Variants of a nanobody against a UBP-type domain-containing protein

The target is a UBP-type domain-containing protein, or possibly one domain of it: MATCSHLDQVVLLEPAQPVAGCEECLRTGGRWVHLRMCQTCGQIGCCDSSPNRHASKHALEESHPILRSVEPGEHWSWCVIDEVAFELRPGA

The starting binder is a nanobody of 115 residues: QLQLVESGGGLVQAGGSMRLSCAASRNIDNFLMGWHRQAPGKQRELVAKIIGGITLYADSVKGRFTISRDNTKNTVYLQMNSLKVEDTAVYYCAAFDSDYMESYWGQGTQVTVSS

Residues are numbered sequentially along each chain, without an antibody numbering scheme. All structures and binding effects here come from computation rather than experiment.

The site on the target has a polar region (Arg36, Asp48, Ser49 and Arg53), a helix (Ser56, Lys57, Leu60 and Glu61) and a largely hydrophobic stretch (Trp76, Trp78, Val80, Ile81 and Ala85) that also holds the acidic Glu83. The nanobody's CDR1 meets Arg53 and Val80, its CDR2 lies against the helix and Ile81, and its CDR3 reaches from Arg36 across Trp78 to Glu83. Each round edits the incumbent, the best binder so far, and is judged against it.

1. G52I, I54Y and F96R are made together. In the starting binder, Gly52 grazes the target's Arg53 and Lys57, Ile54 rests on Lys57 and Glu61, and Phe96 lies against Trp78 and Glu83. The variant scores below the start, which remains the incumbent. It cannot be placed reliably on the target, and no single edit can be blamed.

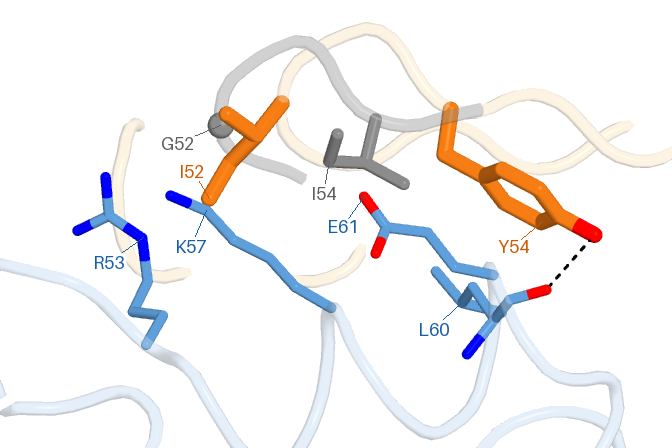
I54Y and G52I beside target Arg53, Lys57, Leu60 and Glu61, with old side chains gray, new ones orange and target residues blue. Dashes in these pictures mark polar contacts in a single prediction; the text counts only contacts that most of the models share.

2. I51Q replaces a CDR2 isoleucine that sits against the target's Asp48, Arg53 and Ser56. The edit is predicted to boost binding and is carried forward. Gln51 forms hydrogen bonds with Asp48 and Arg53, which suggests that, in this background, an amide suits these charged neighbors better than a hydrocarbon does.

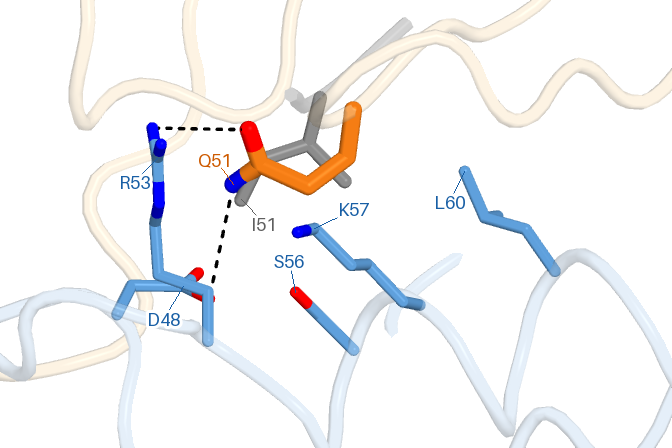
I51Q with target Asp48, Arg53, Ser56, Lys57 and Leu60.

3. L56P alters the CDR2 leucine that nestles against the target's Leu60 and Ile81. The variant scores far below the incumbent and is dropped. No dependable model of the complex emerges. Proline has less reach than leucine and constrains the backbone, so it may both lose the hydrophobic contact and distort the chain.

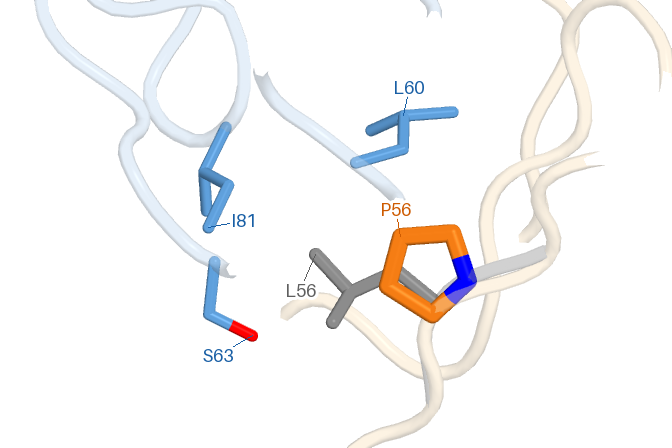
L56P laid onto the earlier design's pose, with target Leu60, Ser63 and Ile81.

4. M101L changes a CDR3 methionine that touches the target's Trp78 and Ala85. It is predicted to be beneficial and joins the incumbent. Leu101 keeps those partners and also meets Trp76, although the binder's Asp99 loses a hydrogen bond to the backbone of target Ser49. The less flexible leucine may settle more readily on this aromatic surface.

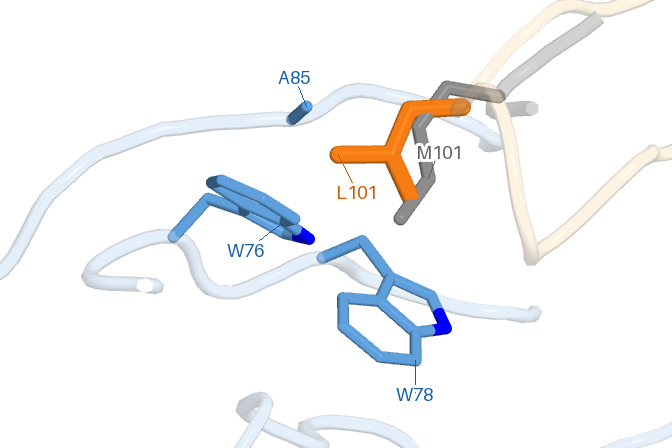
M101L with target Trp76, Trp78 and Ala85.

5. L56T puts threonine in place of the leucine that contacts the target's Leu60 and Ile81. Binding is predicted to diminish sharply, so Leu56 stays. The variant's position on the target is uncertain, but a short, partly polar side chain probably covers these hydrophobic residues poorly.

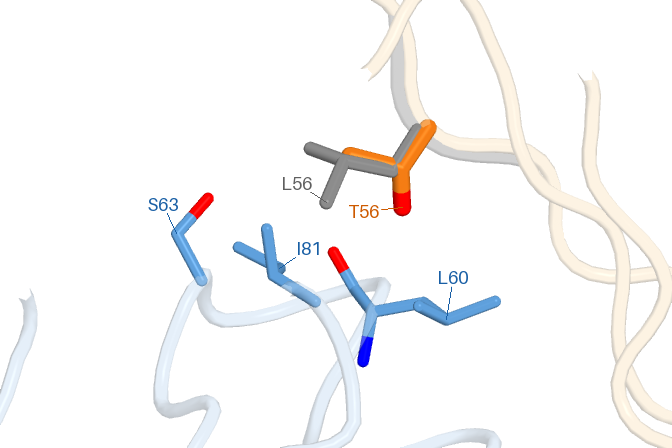
L56T laid onto the earlier design's pose, with target Leu60, Ser63 and Ile81.

6. This round combines Q51E, A94E and L101I. The binder's Gln51 hydrogen-bonds to target Asp48 and leans on Arg53, Ala94 only skims Glu83, and Leu101 contacts Trp76, Trp78 and Ala85. The combination is predicted to be strongly deleterious and is discarded. It yields no trustworthy arrangement of the two chains. Repulsion is plausible, since each new glutamate would lie near a target carboxylate, but its effect cannot be separated from the change of shape at position 101.

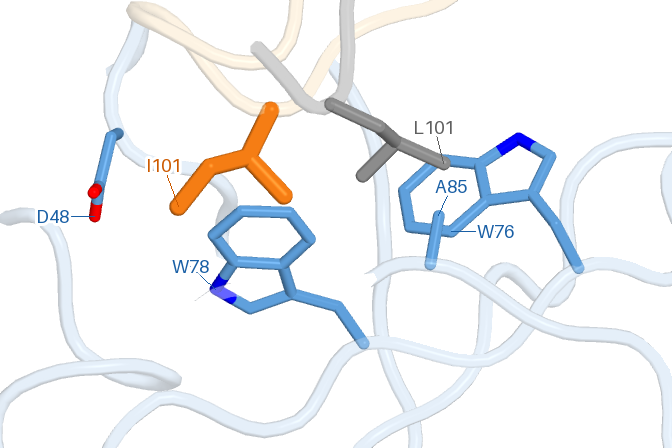
L101I with target Asp48, Trp76, Trp78 and Ala85.

7. I54Y is made alone, at a CDR2 isoleucine that now touches Lys57, Leu60 and Glu61 on the target helix. The result scores far below the incumbent, which keeps Ile54. Tyr54 still meets Lys57 and Leu60 but loses Glu61, while the binder's Gln51 gains packing against Asp48. The large ring probably fits the helix less well than a compact aliphatic group, though these modest contact changes hardly explain so large a drop.

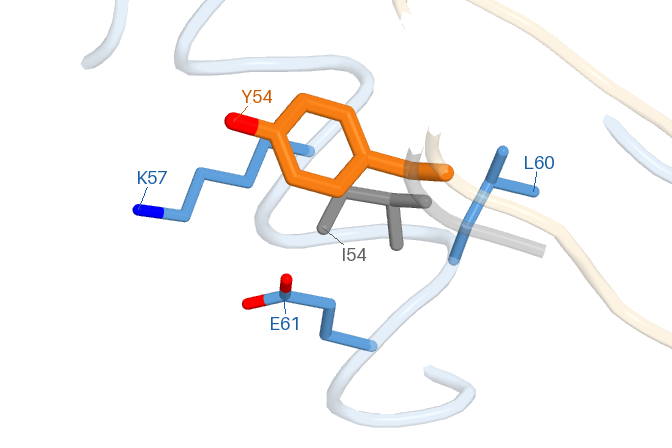
I54Y with target Lys57, Leu60 and Glu61.

8. D99W replaces the CDR3 aspartate that forms a salt bridge with the target's Arg36 and a hydrogen bond with Ser49. The edit is predicted to diminish binding greatly and is not kept. Where Trp99 would sit is unresolved. Tryptophan cannot supply the negative charge that pairs with Arg36, and it may also be too bulky for this polar spot.

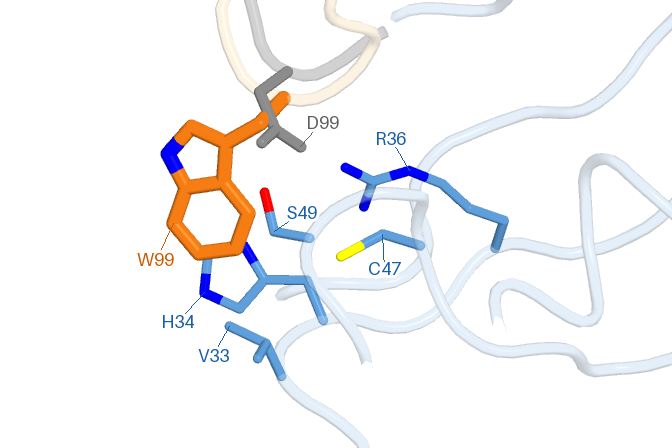
D99W with target Val33, His34, Arg36, Cys47 and Ser49.

9. L32F, F96A and S98L come as a set. Leu32 of CDR1 touches the target's Val80, while in CDR3 Phe96 meets Trp78 and Glu83, and Ser98 hydrogen-bonds to Asp48 and abuts Trp78. The set scores far below the incumbent and is rejected. With no reliable complex to inspect, possible causes include crowding at position 32, removal of the ring at 96 and loss of the hydroxyl at 98.

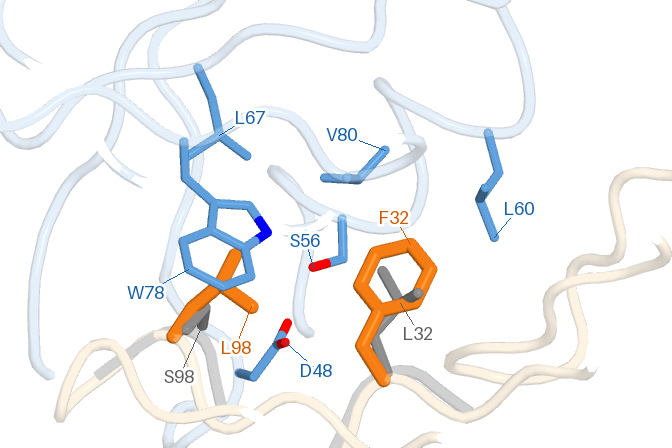
S98L and L32F with target Asp48, Ser56, Leu60, Leu67, Trp78 and Val80.

10. The edits are N30Y, F96R and S98N. Asn30 of CDR1 lightly brushes the target's Asp48, Ser49 and Arg53; Phe96 and Ser98 both rest on Trp78, the former also touching Glu83 and the latter bonding to Asp48. The predicted effect is strongly deleterious, and the incumbent stands. The new contacts cannot be assigned with confidence. As in round 9, positions 96 and 98 both change, so disturbed packing around Trp78 is a possible common cause.

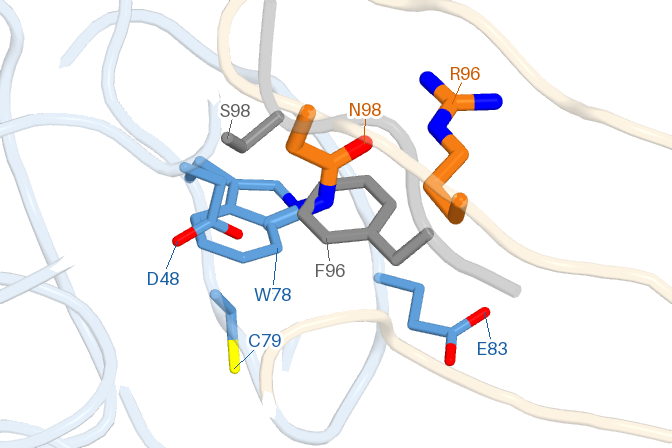
S98N and F96R with target Asp48, Trp78, Cys79 and Glu83.

11. G52D adds a side chain to a CDR2 glycine that has only marginal contact with the target's Lys57. The variant scores above the incumbent and takes its place. Asp52 forms salt bridges with Arg53 and Lys57 and lies along the lysine, and the binder's Phe96 now also reaches Val80. Placing a negative charge beside these basic residues is the likely source of the gain.

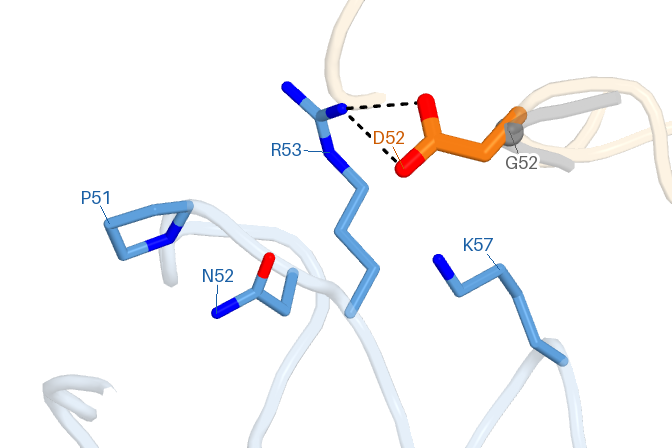
G52D with target Pro51, Asn52, Arg53 and Lys57.

12. L56F introduces an aromatic ring where leucine meets the target's Leu60 and Ile81. It is predicted to be highly deleterious, and leucine is retained. Phe56 touches the same partners, but the binder's Asn30 loses contact with Asp48, and its Phe96 with Val80. The larger ring may shift the whole nanobody. Taken with proline and threonine, it suggests that this position needs a particular size and shape as well as hydrophobicity.

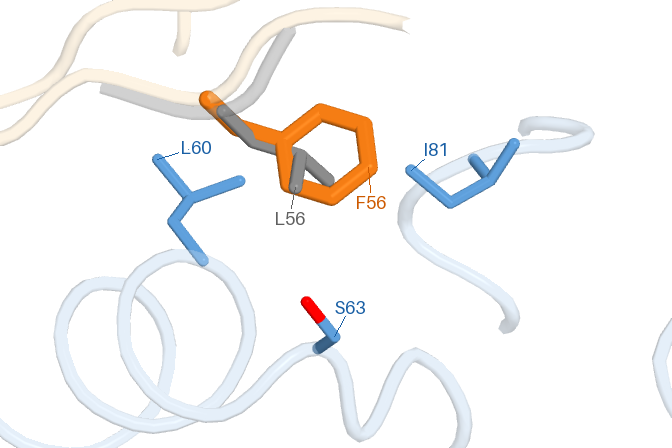
L56F with target Leu60, Ser63 and Ile81.

13. Q51I restores the starting residue where glutamine hydrogen-bonds to the target's Asp48 and rests on Arg53. The edit is predicted to be roughly neutral, so the incumbent keeps Gln51. Ile51 trades the hydrogen bond for packing against Asp48, Arg53, Ser56 and Lys57; the binder's Asp52 gains packing against Arg53, and its Asn30 loses contact with Asp48. The contrast with round 2 shows that an edit's value can depend on its background. Perhaps glutamine matters less once Asp52 gives Arg53 a polar partner.

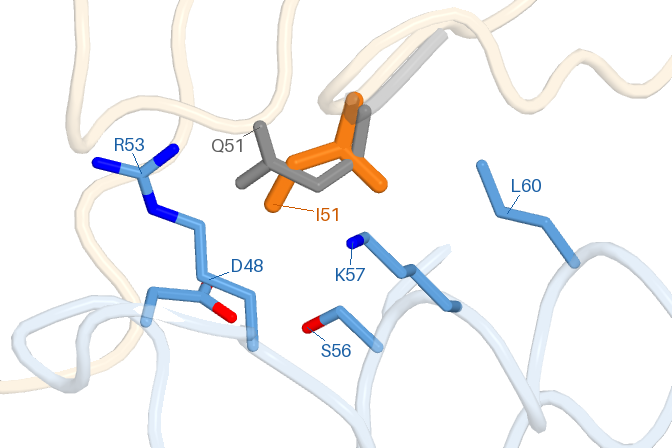
Q51I with target Asp48, Arg53, Ser56, Lys57 and Leu60.

14. I54V, L56D and F96L are applied together. The binder's Ile54 contacts target Lys57, Leu60 and Glu61, Leu56 contacts Leu60 and Ile81, and Phe96 contacts Trp78, Val80 and Glu83. This variant scores far below the incumbent and is set aside. Its binding mode is unclear. A carboxylate at the hydrophobic position 56 is a natural suspect, given the other substitutions there, but this round does not isolate it.

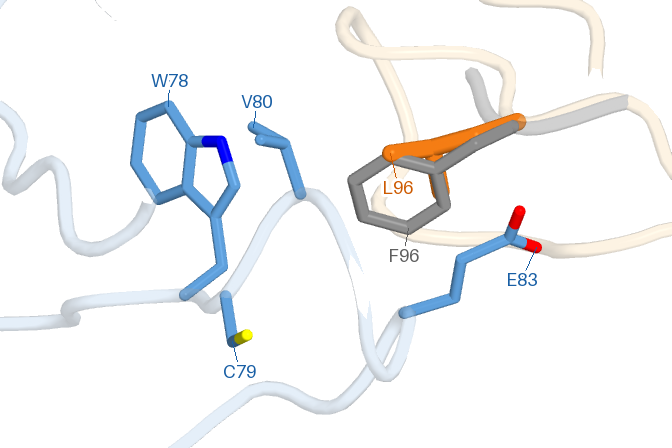
F96L laid onto the earlier design's pose, with target Trp78, Cys79, Val80 and Glu83.

15. S103E changes a CDR3 serine that sits against the target's Glu83 and hydrogen-bonds to it. The edit is predicted to diminish binding severely, and Ser103 remains. Glu103 brings its negative charge close to Glu83, probably replacing a favorable bond with repulsion. Elsewhere, the binder's Lys49 gains packing against Glu83, while its Asn30 and Phe96 lose their contacts with Asp48 and Val80, respectively.

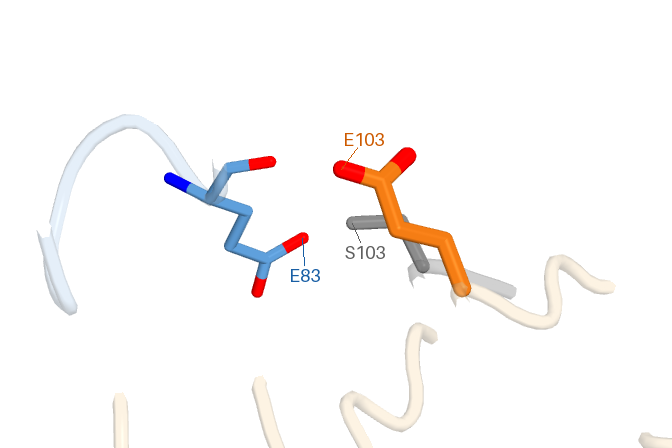
S103E with target Glu83.

16. This round brings L32I, I54V and D97N. The binder's Leu32 touches target Leu60 and Val80, Ile54 lies on Lys57, Leu60 and Glu61, and Asp97 of CDR3 has no consistent partner on the target. Together the edits are predicted to boost binding, and all are kept. Ile32 adds Ser56 to its contacts, Val54 holds the same helix residues, and Asn97 still makes no lasting contact. The binder's Lys49 gains a hydrogen bond to the Ile81 backbone while losing its packing against Val80, and Asp99 settles against Cys47 and Asp48. A small reseating of the interface may explain the gain, which cannot be credited to any one edit.

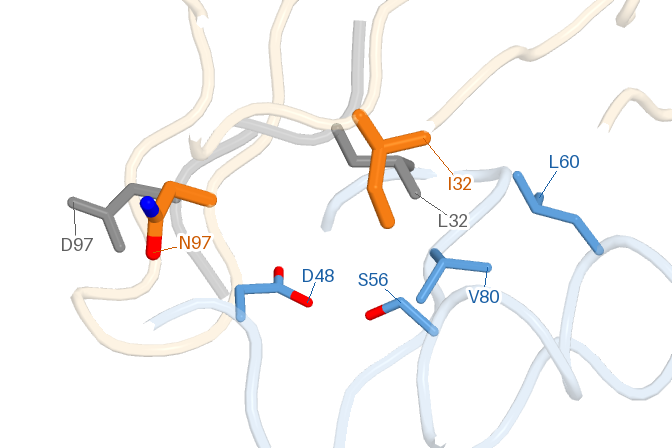
L32I and D97N with target Asp48, Ser56, Leu60 and Val80.

The best design overall is that of round 16, which carries L32I, I51Q, G52D, I54V, D97N and M101L. It scores far above the start, and its interface is predicted with confidence.

Final sequence: QLQLVESGGGLVQAGGSMRLSCAASRNIDNFIMGWHRQAPGKQRELVAKIQDGVTLYADSVKGRFTISRDNTKNTVYLQMNSLKVEDTAVYYCAAFNSDYLESYWGQGTQVTVSS

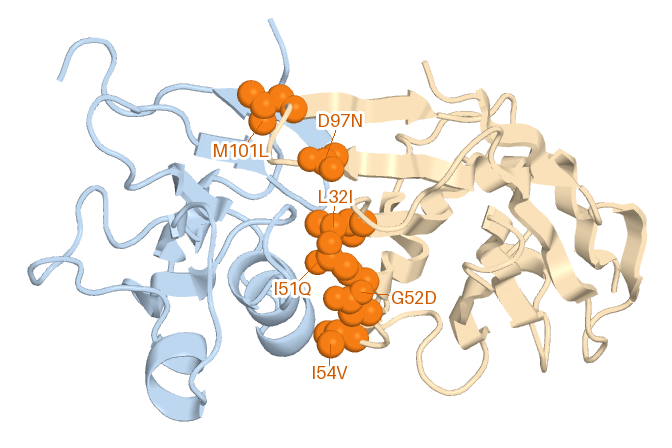
The whole final complex, with the target pale blue, the binder pale orange and the side chains that differ from the start as orange spheres.

Against this target, the predictions favor closely fitted hydrophobic side chains flanked by complementary charges. The clearest preference is for leucine at binder position 56, against the target's Leu60 and Ile81. A compact aliphatic residue at 54 suits the helix, and leucine is preferred to methionine at 101, beside Trp78 and Ala85. The binder's Ile32, Leu46 and Phe96 complete the hydrophobic contact, though none is tested alone.

Among the polar positions, the predictions favor aspartate at 52, facing the target's Arg53 and Lys57, and at 99, facing Arg36. The best design also keeps small hydrogen-bonding residues, Ser98 and Ser103, opposite target Asp48 and Glu83, and its unvaried Lys49 pairs with Glu83. Position 51 accepts glutamine or isoleucine in a background containing Asp52. The edits to avoid are those that put a bulky ring at 54, 56 or 99, proline or a small polar residue at 56, or a negative charge next to the target's Glu83.